User: A lone histidine sits on a loop beside a mostly helical site on the CinA C-terminal domain-containing protein from Streptomyces. The binder is a nanobody, and numbering is sequential along each chain.

Target, possibly one domain of the protein: MTDDHAAWGGLEEYADVFLQPALRAVQDLCERRGGKLESLTCDAVPGATGDVVVAATAVVLFRGRRCVFRRGIWPPSHPAATRAAIFASVLEERLLTQVHLLLGDDTSPVAL

Starting binder: EVQLVESGGGLVQAGGSLRLSCVASGITIRNRTMAWYRQPPGNERDWVATILRRGTLYADSVKGRFTVSRDNAKNTLYLQMNSLEPEDTATYYCWDYLYKIWGQGTLVTVSS

Predicted starting complex, target first:
């Protein structure tokens, strides 16, 4: 039985190395700004050209509201380790930007 | 409006060196995930190098010869190219993964 690992093109294999900094950065921003990161999940989905795309979904709770951010990562043309590194770096950028906009700046400037 | 403008291309002899620049406007390049790609005449764009929030990645064909870097004060991404070979002849493009924008390109011709 093929598992979700194969559908991710090996990305899940590297998740602990590459996704944890993004998770930690977003959690830290949420905590500083009075929000809470409720979940961060990733799914492999078909892209517009039939390629597999990894979509990350983050749910942030802020002042009684659930805010959902869903972002896809391409291109799948890189080797798995390279693709995972780029995915994690871009994911961190996207989530920090969206959460920063949602939560405002409770502290002095946060470099995004 | 976000723009990327490449420069520094030209004609260079094999074995020579050249430094390309990509000046960004409308965004701050600090901690951003960005890349250099190249398009050889009559071919598709090939990945060259990526600068991550933390770290750098290189295509096998350029590793050890090319170095990607950035100067945050000048809001500029660089590609230092050493030990150039005729196979490095291409139009070089700067790419931002978050906004998914290309620059206009700068032509590098390496003659034997």
């Amino acid at each position: 039985m093929t598992d979700d690992h194969a559908a991710w093109g090996g990305l899940e294999e590297y998740a602990d190395v590459f996704l944890q900094p993004a998770l930690r950065a977003v959690q830290d921003l949420c905590e500083r700004r009075g929000g809470k990161l409720e979940s961060l999940t990733c799914d492999a989905v078909p892209g517009a050209t039939g390629d597999v795309v990894v979509a990350a979904t983050a749910v942030v709770l802020f002042r009684g509201r659930r805010c959902v951010f869903r972002r896809g990562i391409w291109p799948p043309s890189h080797p798995a380790a390279t693709r995972a590194a780029i995915f994690a770096s871009v994911l961190e950028e996207r989530l920090l930007t969206q959460v920063h906009l949602l939560l405002g700046d409770d502290t002095s400037p946060v470099a995004l | 409006e976000v723009q990327l403008v490449e420069s520094g291309g030209g004609l260079v002899q094999a074995g020579g060196s050249l430094r390309l620049s990509c000046v960004a406007s409308g965004i701050t390049i600090r901690n951003r995930t960005m890349a250099w790609y190249r398009q050889p005449p009559g071919n598709e764009r090939d990945w060259v190098a990526t600068i991550l929030r933390r770290g750098t990645l290189y295509a096998d064909s350029v590793k050890g010869r090319f170095t990607v870097s950035r100067d945050n004060a000048k809001n500029t991404l660089y590609l230092q190219m050493n030990s150039l070979e005729p196979e490095d002849t291409a139009t070089y493009y700067c790419w931002d993964y978050l906004y998914k924008i290309w620059g206009q390109g700068t032509l590098v011709t390496v003659s034997s």

How do they meet?

Expert: Everything here, structures and changes in binding alike, is computed rather than measured. The binder's framework W47 rests on that histidine, the target's H78, while its three CDR loops lie against the target's helical stretch from T82 to R94. Each step makes substitutions in the binder and is compared with the current lead, the best design so far.

User: In the model, do T33I, L52Y and K100F together tighten or loosen the complex?

Expert: They loosen it greatly, leaving no reliable pose. In CDR1, T33 hydrogen-bonds to the target's S89 and E93, and isoleucine lacks its hydroxyl. Tyrosine adds bulk where CDR2's L52 meets the target's A85, I86 and S89, while CDR3's K100 only grazes the target. No single substitution can be blamed.

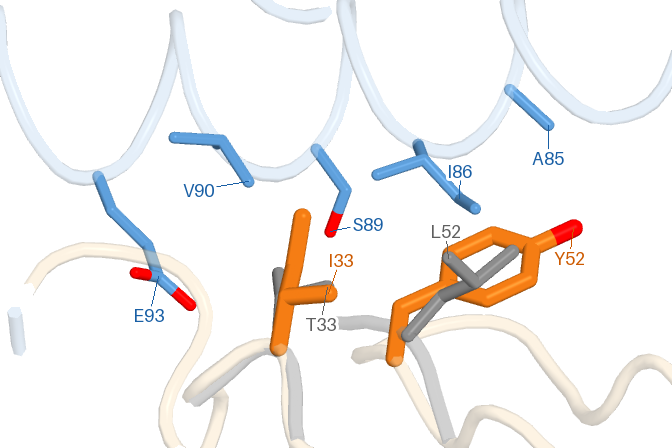
T33I and L52Y overlaid on the earlier pose near target I86, S89 and E93, with old side chains gray, new ones orange and target residues blue. Throughout, dashed lines are the polar contacts of just the one model drawn; the discussion ignores those that don't recur across predictions.

User: True or false: R54I is predicted to bind less tightly than the current lead.

Expert: True, by a wide margin. R54 in CDR2 forms a salt bridge with the target's E92. Isoleucine cannot, which may be why the model finds no convincing placement.

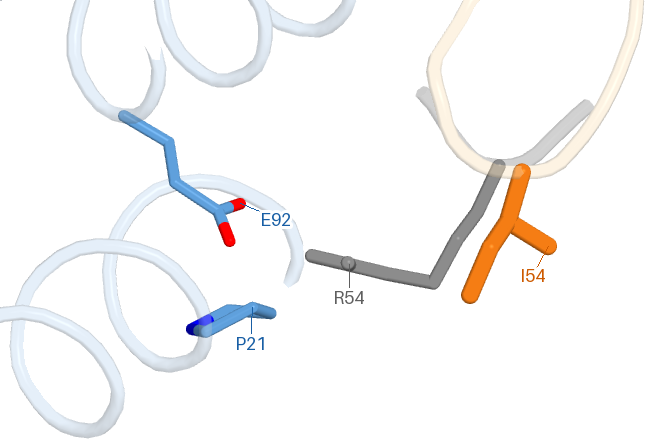
R54I overlaid on the earlier pose, with target P21 and E92.

User: Does L52W make predicted binding tighter or looser?

Expert: Much looser, with no dependable pose. Leucine lies against the helix at the target's A85, I86 and S89, where tryptophan's double ring is probably too large.

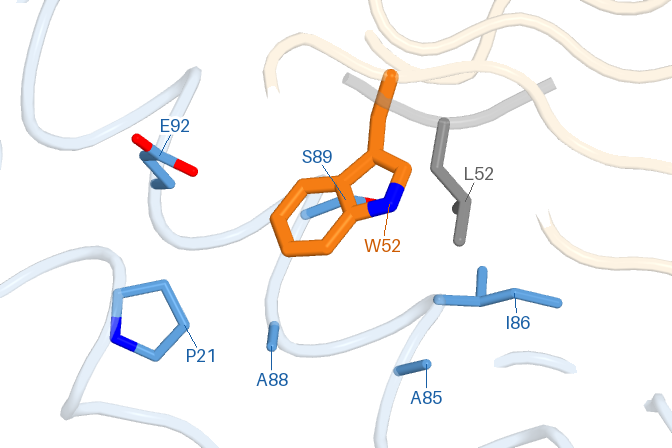
L52W with target A85, I86 and S89.

User: Tell me whether R32K leaves modelled binding better or worse.

Expert: Better, and it becomes the current lead. The binder's arginine in CDR1 only brushes the target's E93, whereas lysine packs against it and forms a salt bridge. Both are positive, so the gain probably comes from how the charge is placed. It comes even though the binder's D96 now lies near the similarly charged E93.

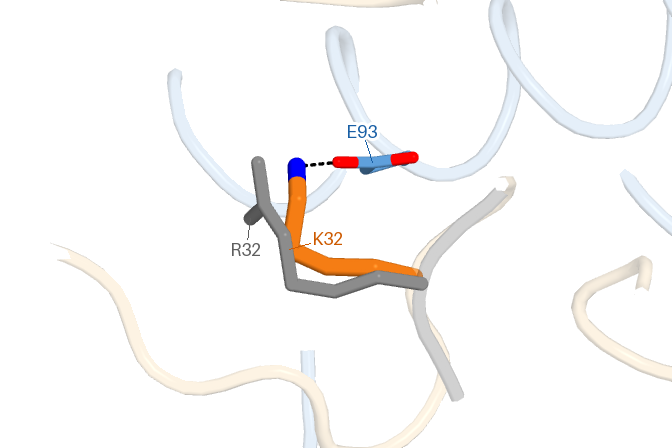
R32K beside target E93.

User: If we make T33Q, do we lose predicted affinity?

Expert: Yes, a great deal, and the pose becomes uncertain. Threonine fits against the target's S89 and V90, hydrogen-bonding to S89 and, through a backbone contact, to E93. Glutamine is polar too, but probably too long for this spot.

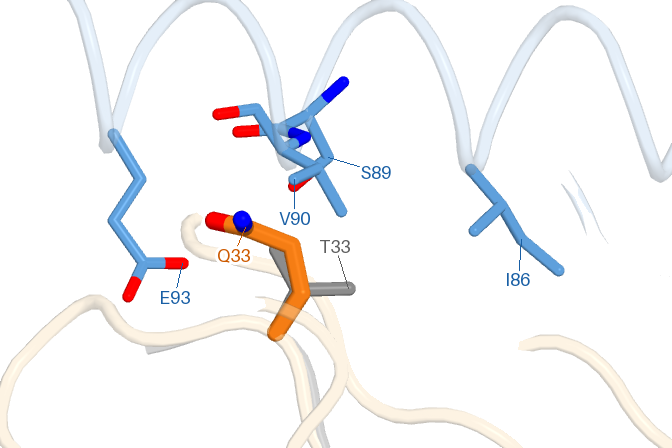
T33Q overlaid on the earlier pose, with target S89, V90 and E93.

User: Does L98F tighten or loosen the modelled complex?

Expert: It loosens it. In CDR3, phenylalanine keeps leucine's contacts with the target's E93 and R94 and also reaches T97. However, the binder's K32 stops packing against E93, and its K100 comes near the target's positive R94. The ring may disturb its neighbors more than its extra contact repays.

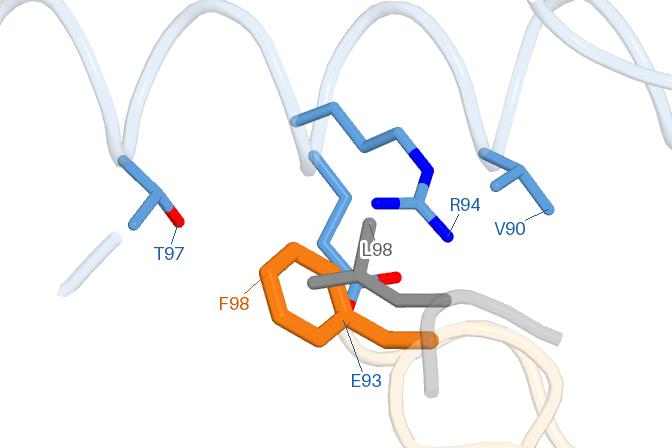
L98F with target E93, R94 and T97.

User: True or false: combining L52S, R54K and Y97D weakens predicted binding.

Expert: True, severely, and no credible pose emerges. Serine offers less packing surface than L52, and lysine shortens R54's reach toward the target's E92. Aspartate puts a charge where CDR3's Y97 covers the target's nonpolar P76, I86 and V90. Any of these could contribute.

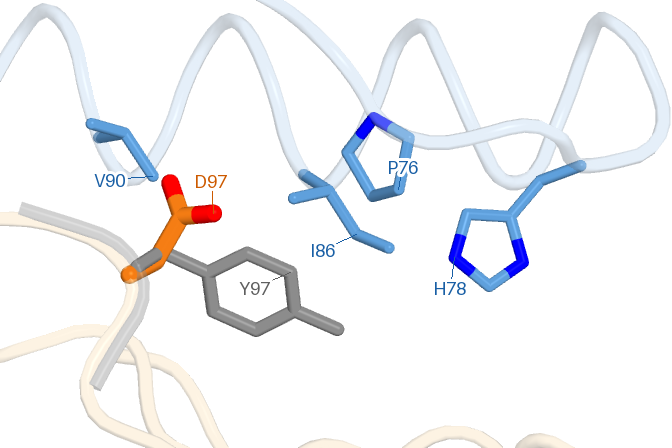
Y97D overlaid on the earlier pose, with target P76, I86 and V90.

User: Is K100E expected to bind more tightly or more loosely than the current lead?

Expert: More tightly, so it joins R32K in the current lead. Lysine makes only glancing contact with the target's W74, while glutamate forms a salt bridge with the target's R71, on a strand. The pose shifts, and the binder's Y97 gains a backbone hydrogen bond with R71. These gains apparently outweigh bringing the binder's R53 and R54 near the target's positive R33 and R32, respectively.

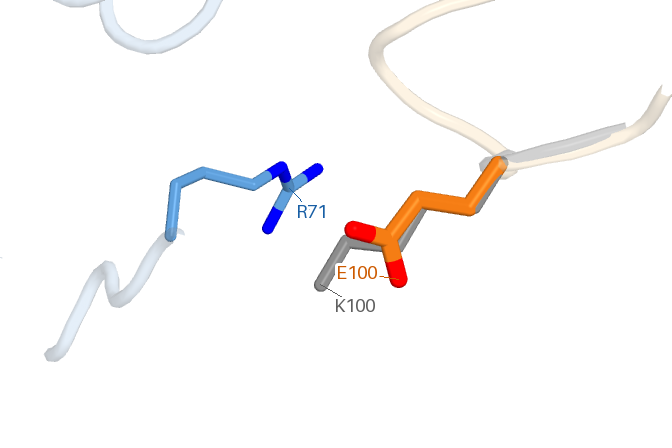
K100E beside target R71, with the old binder overlaid on the new pose.

User: Do T50R, R53D and E100Q leave modelled binding better or worse?

Expert: Far worse, with no trustworthy pose. In CDR2, a long, charged arginine replaces T50 against the target's I86, and aspartate turns R53's attraction to the target's E92 into likely repulsion. Glutamine also removes the charge that pairs with the target's R71. Their effects cannot be separated.

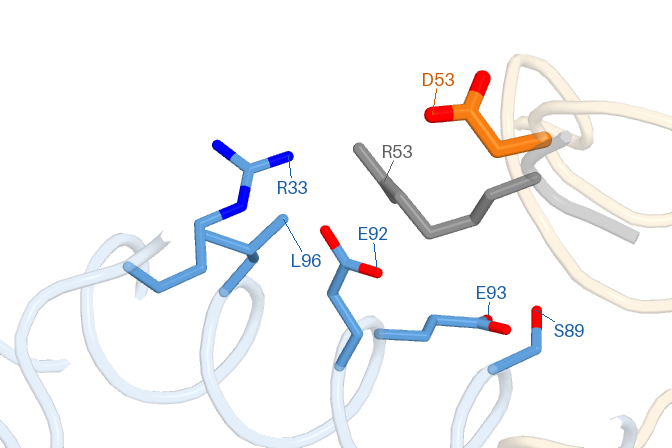
R53D overlaid on the earlier pose, with target R33, S89 and E92.

User: Does K32H cost predicted affinity?

Expert: Yes, heavily. Lysine's salt bridge and packing with the target's E93 give way to a faint touch, and the binder's L98 loses its contact with E93 too. Histidine is shorter and mostly neutral, which plausibly makes it a poor partner. A new hydrogen bond from the binder's T33 to E93 does not compensate.

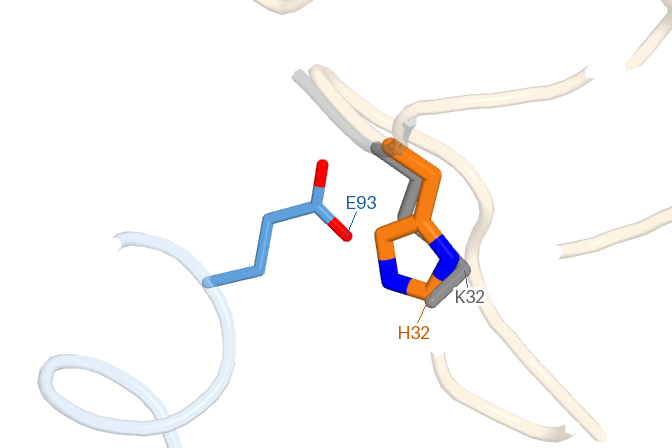
K32H beside target E93.

User: In the model, does Y97P tighten or loosen the complex?

Expert: It loosens it greatly. Tyrosine hydrogen-bonds to the target's H78 and covers I86 and V90. Proline keeps the V90 contact and the backbone bond with R71 but loses H78 and I86. The binder's T33, L52 and R53 also lose contacts with the target's S89, suggesting that tyrosine helps seat the other loops.

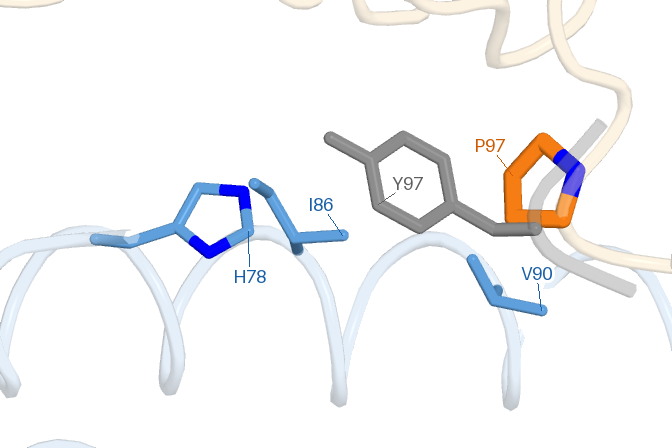
Y97P with target H78, I86 and V90.

User: True or false: R53Q, Y97F and E100I together give looser predicted binding.

Expert: True, much looser, and the model cannot settle on a pose. The substitutions remove the charges that pair with the target's E92 and R71, along with the hydroxyl available to its H78. This step cannot tell us how phenylalanine alone would fare.

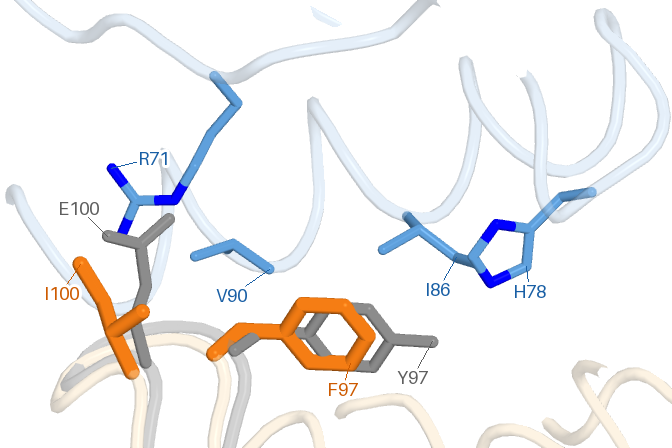
Y97F and E100I overlaid on the earlier pose, with target R71, H78, I86 and V90.

User: Does D96E make the modelled complex tighter or looser?

Expert: Far looser, without a reliable pose. D96 in CDR3 already lies near the target's negative E93. A longer side chain might push the like charges closer or disturb the loop, but the contacts do not establish why the loss is so large.

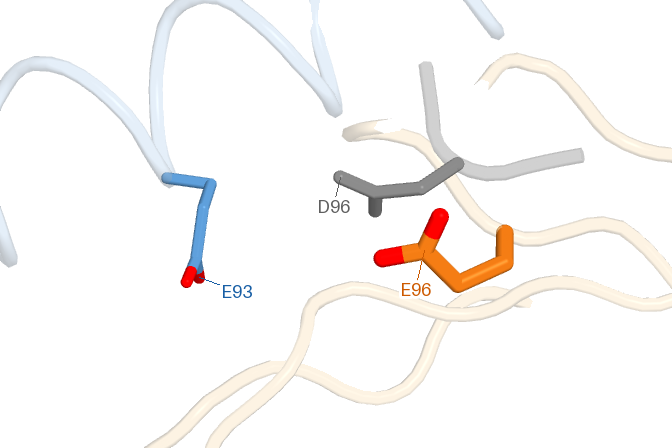
D96E beside target E93.

User: Tell me whether K32N, L52N and L98Y leave predicted binding better or worse.

Expert: Much worse, with no convincing placement. Asparagine at 32 gives up the salt bridge with the target's E93, and at 52 it brings a polar group against the target's I86. Tyrosine adds a ring where L98 fits against the target's V90, E93 and R94. Each is a possible cause.

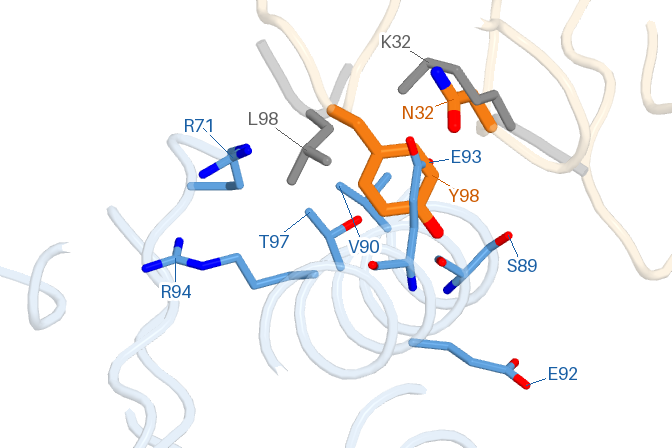
L98Y and K32N overlaid on the earlier pose, with target V90, E93 and R94.

User: If we make Y97L, does expected affinity fall?

Expert: Yes, sharply, and no dependable pose remains. Leucine could suit the target's nonpolar I86 and V90, but it lacks tyrosine's flat ring and cannot replace its hydrogen bond with H78. Being hydrophobic seems insufficient here.

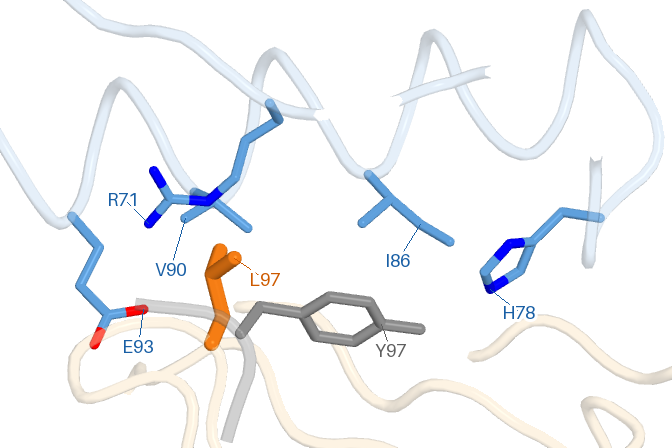
Y97L overlaid on the earlier pose, with target H78, I86 and V90.

User: Do T50M, R54Y and L98Y tighten or loosen the predicted complex?

Expert: They loosen it greatly, and the pose is unresolved. Methionine lengthens the side chain facing the target's I86, and tyrosine enlarges the one against its V90, E93 and R94. R54Y removes a charge near the target's R32 and R33, but any relief from repulsion fails to rescue the combination.

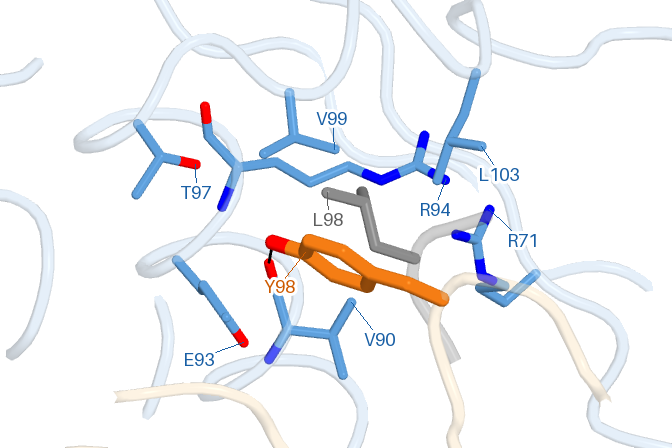
L98Y with target V90, E93 and R94.

User: True or false: E100W binds less tightly than the current lead in the model.

Expert: True, far less tightly. Glutamate's salt bridge with the target's R71 disappears, and tryptophan finds no lasting contact in exchange. The binder's W47 also leaves the target's T82. Position 100 appears to need the opposite charge to R71 more than it needs bulk.

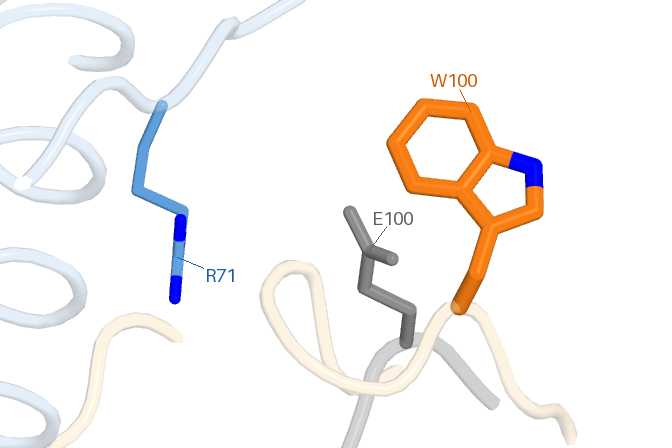
E100W with target R71.

User: Is Y97V predicted to bind more tightly or more loosely?

Expert: More loosely. Valine still meets the target's V90 but loses I86 and the hydrogen bonds with H78 and R71. It is probably too short to span the site as tyrosine does. The contacts do not explain why it suffers less than proline or leucine.

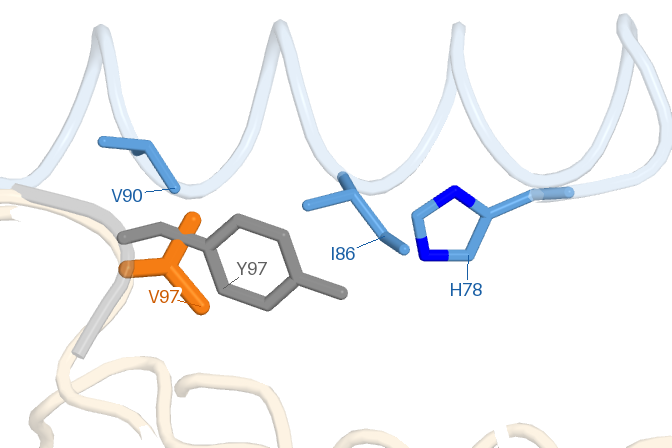
Y97V with target H78, I86 and V90.

User: Do T28S, M34L and Y99L leave modelled binding better or worse?

Expert: Better, and all three enter the current lead. Positions 28 and 34 in CDR1 and 99 in CDR3 make no persistent contact with the target before or after, so contacts do not explain the gain. An effect on loop shape is possible, and no one substitution can take the credit.

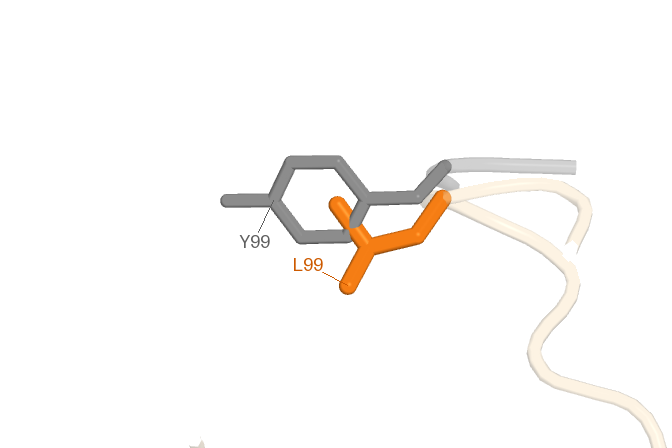
Y99L, with no target residue close enough to be drawn.

User: Which design comes out best overall?

Expert: The one carrying T28S, R32K, M34L, Y99L and K100E. It is predicted to bind far better than the starting nanobody, with a confidently modelled interface.

Final binder: EVQLVESGGGLVQAGGSLRLSCVASGISIRNKTLAWYRQPPGNERDWVATILRRGTLYADSVKGRFTVSRDNAKNTLYLQMNSLEPEDTATYYCWDYLLEIWGQGTLVTVSS

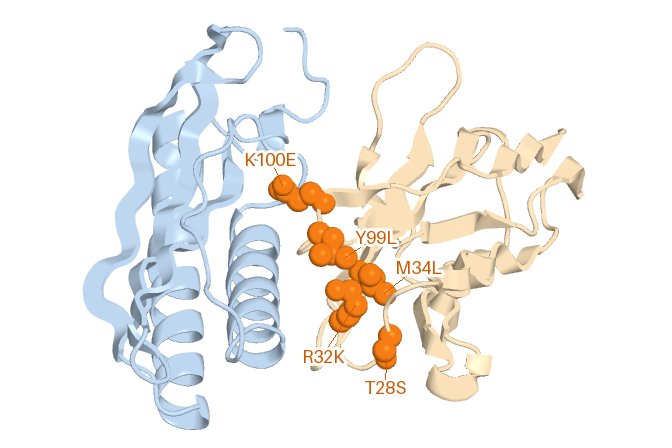
The final complex, with the target pale blue, the binder pale orange and side chains that differ from the start as orange spheres.

User: What does this target want from a binder?

Expert: The predictions favor well-placed charges around a closely fitted center. On the binder, that means lysine at 32 for the target's E93, glutamate at 100 for its R71, and arginines at 53 and 54 for its E92, although position 53 is never tested alone.

In the center, they favor tyrosine at binder position 97, whose ring covers the target's I86 and V90 while it hydrogen-bonds to H78. The framework's Y37 and W47 also meet that histidine, though neither is varied. A small, hydroxyl-bearing threonine at 33 suits the target's S89, and leucines at 52 and 98 fit against the helix.

The predictions argue against enlarging the binder's side chains at 33, 52, 96 or 98, replacing Y97 with a smaller nonpolar residue, or giving up the charges that form salt bridges.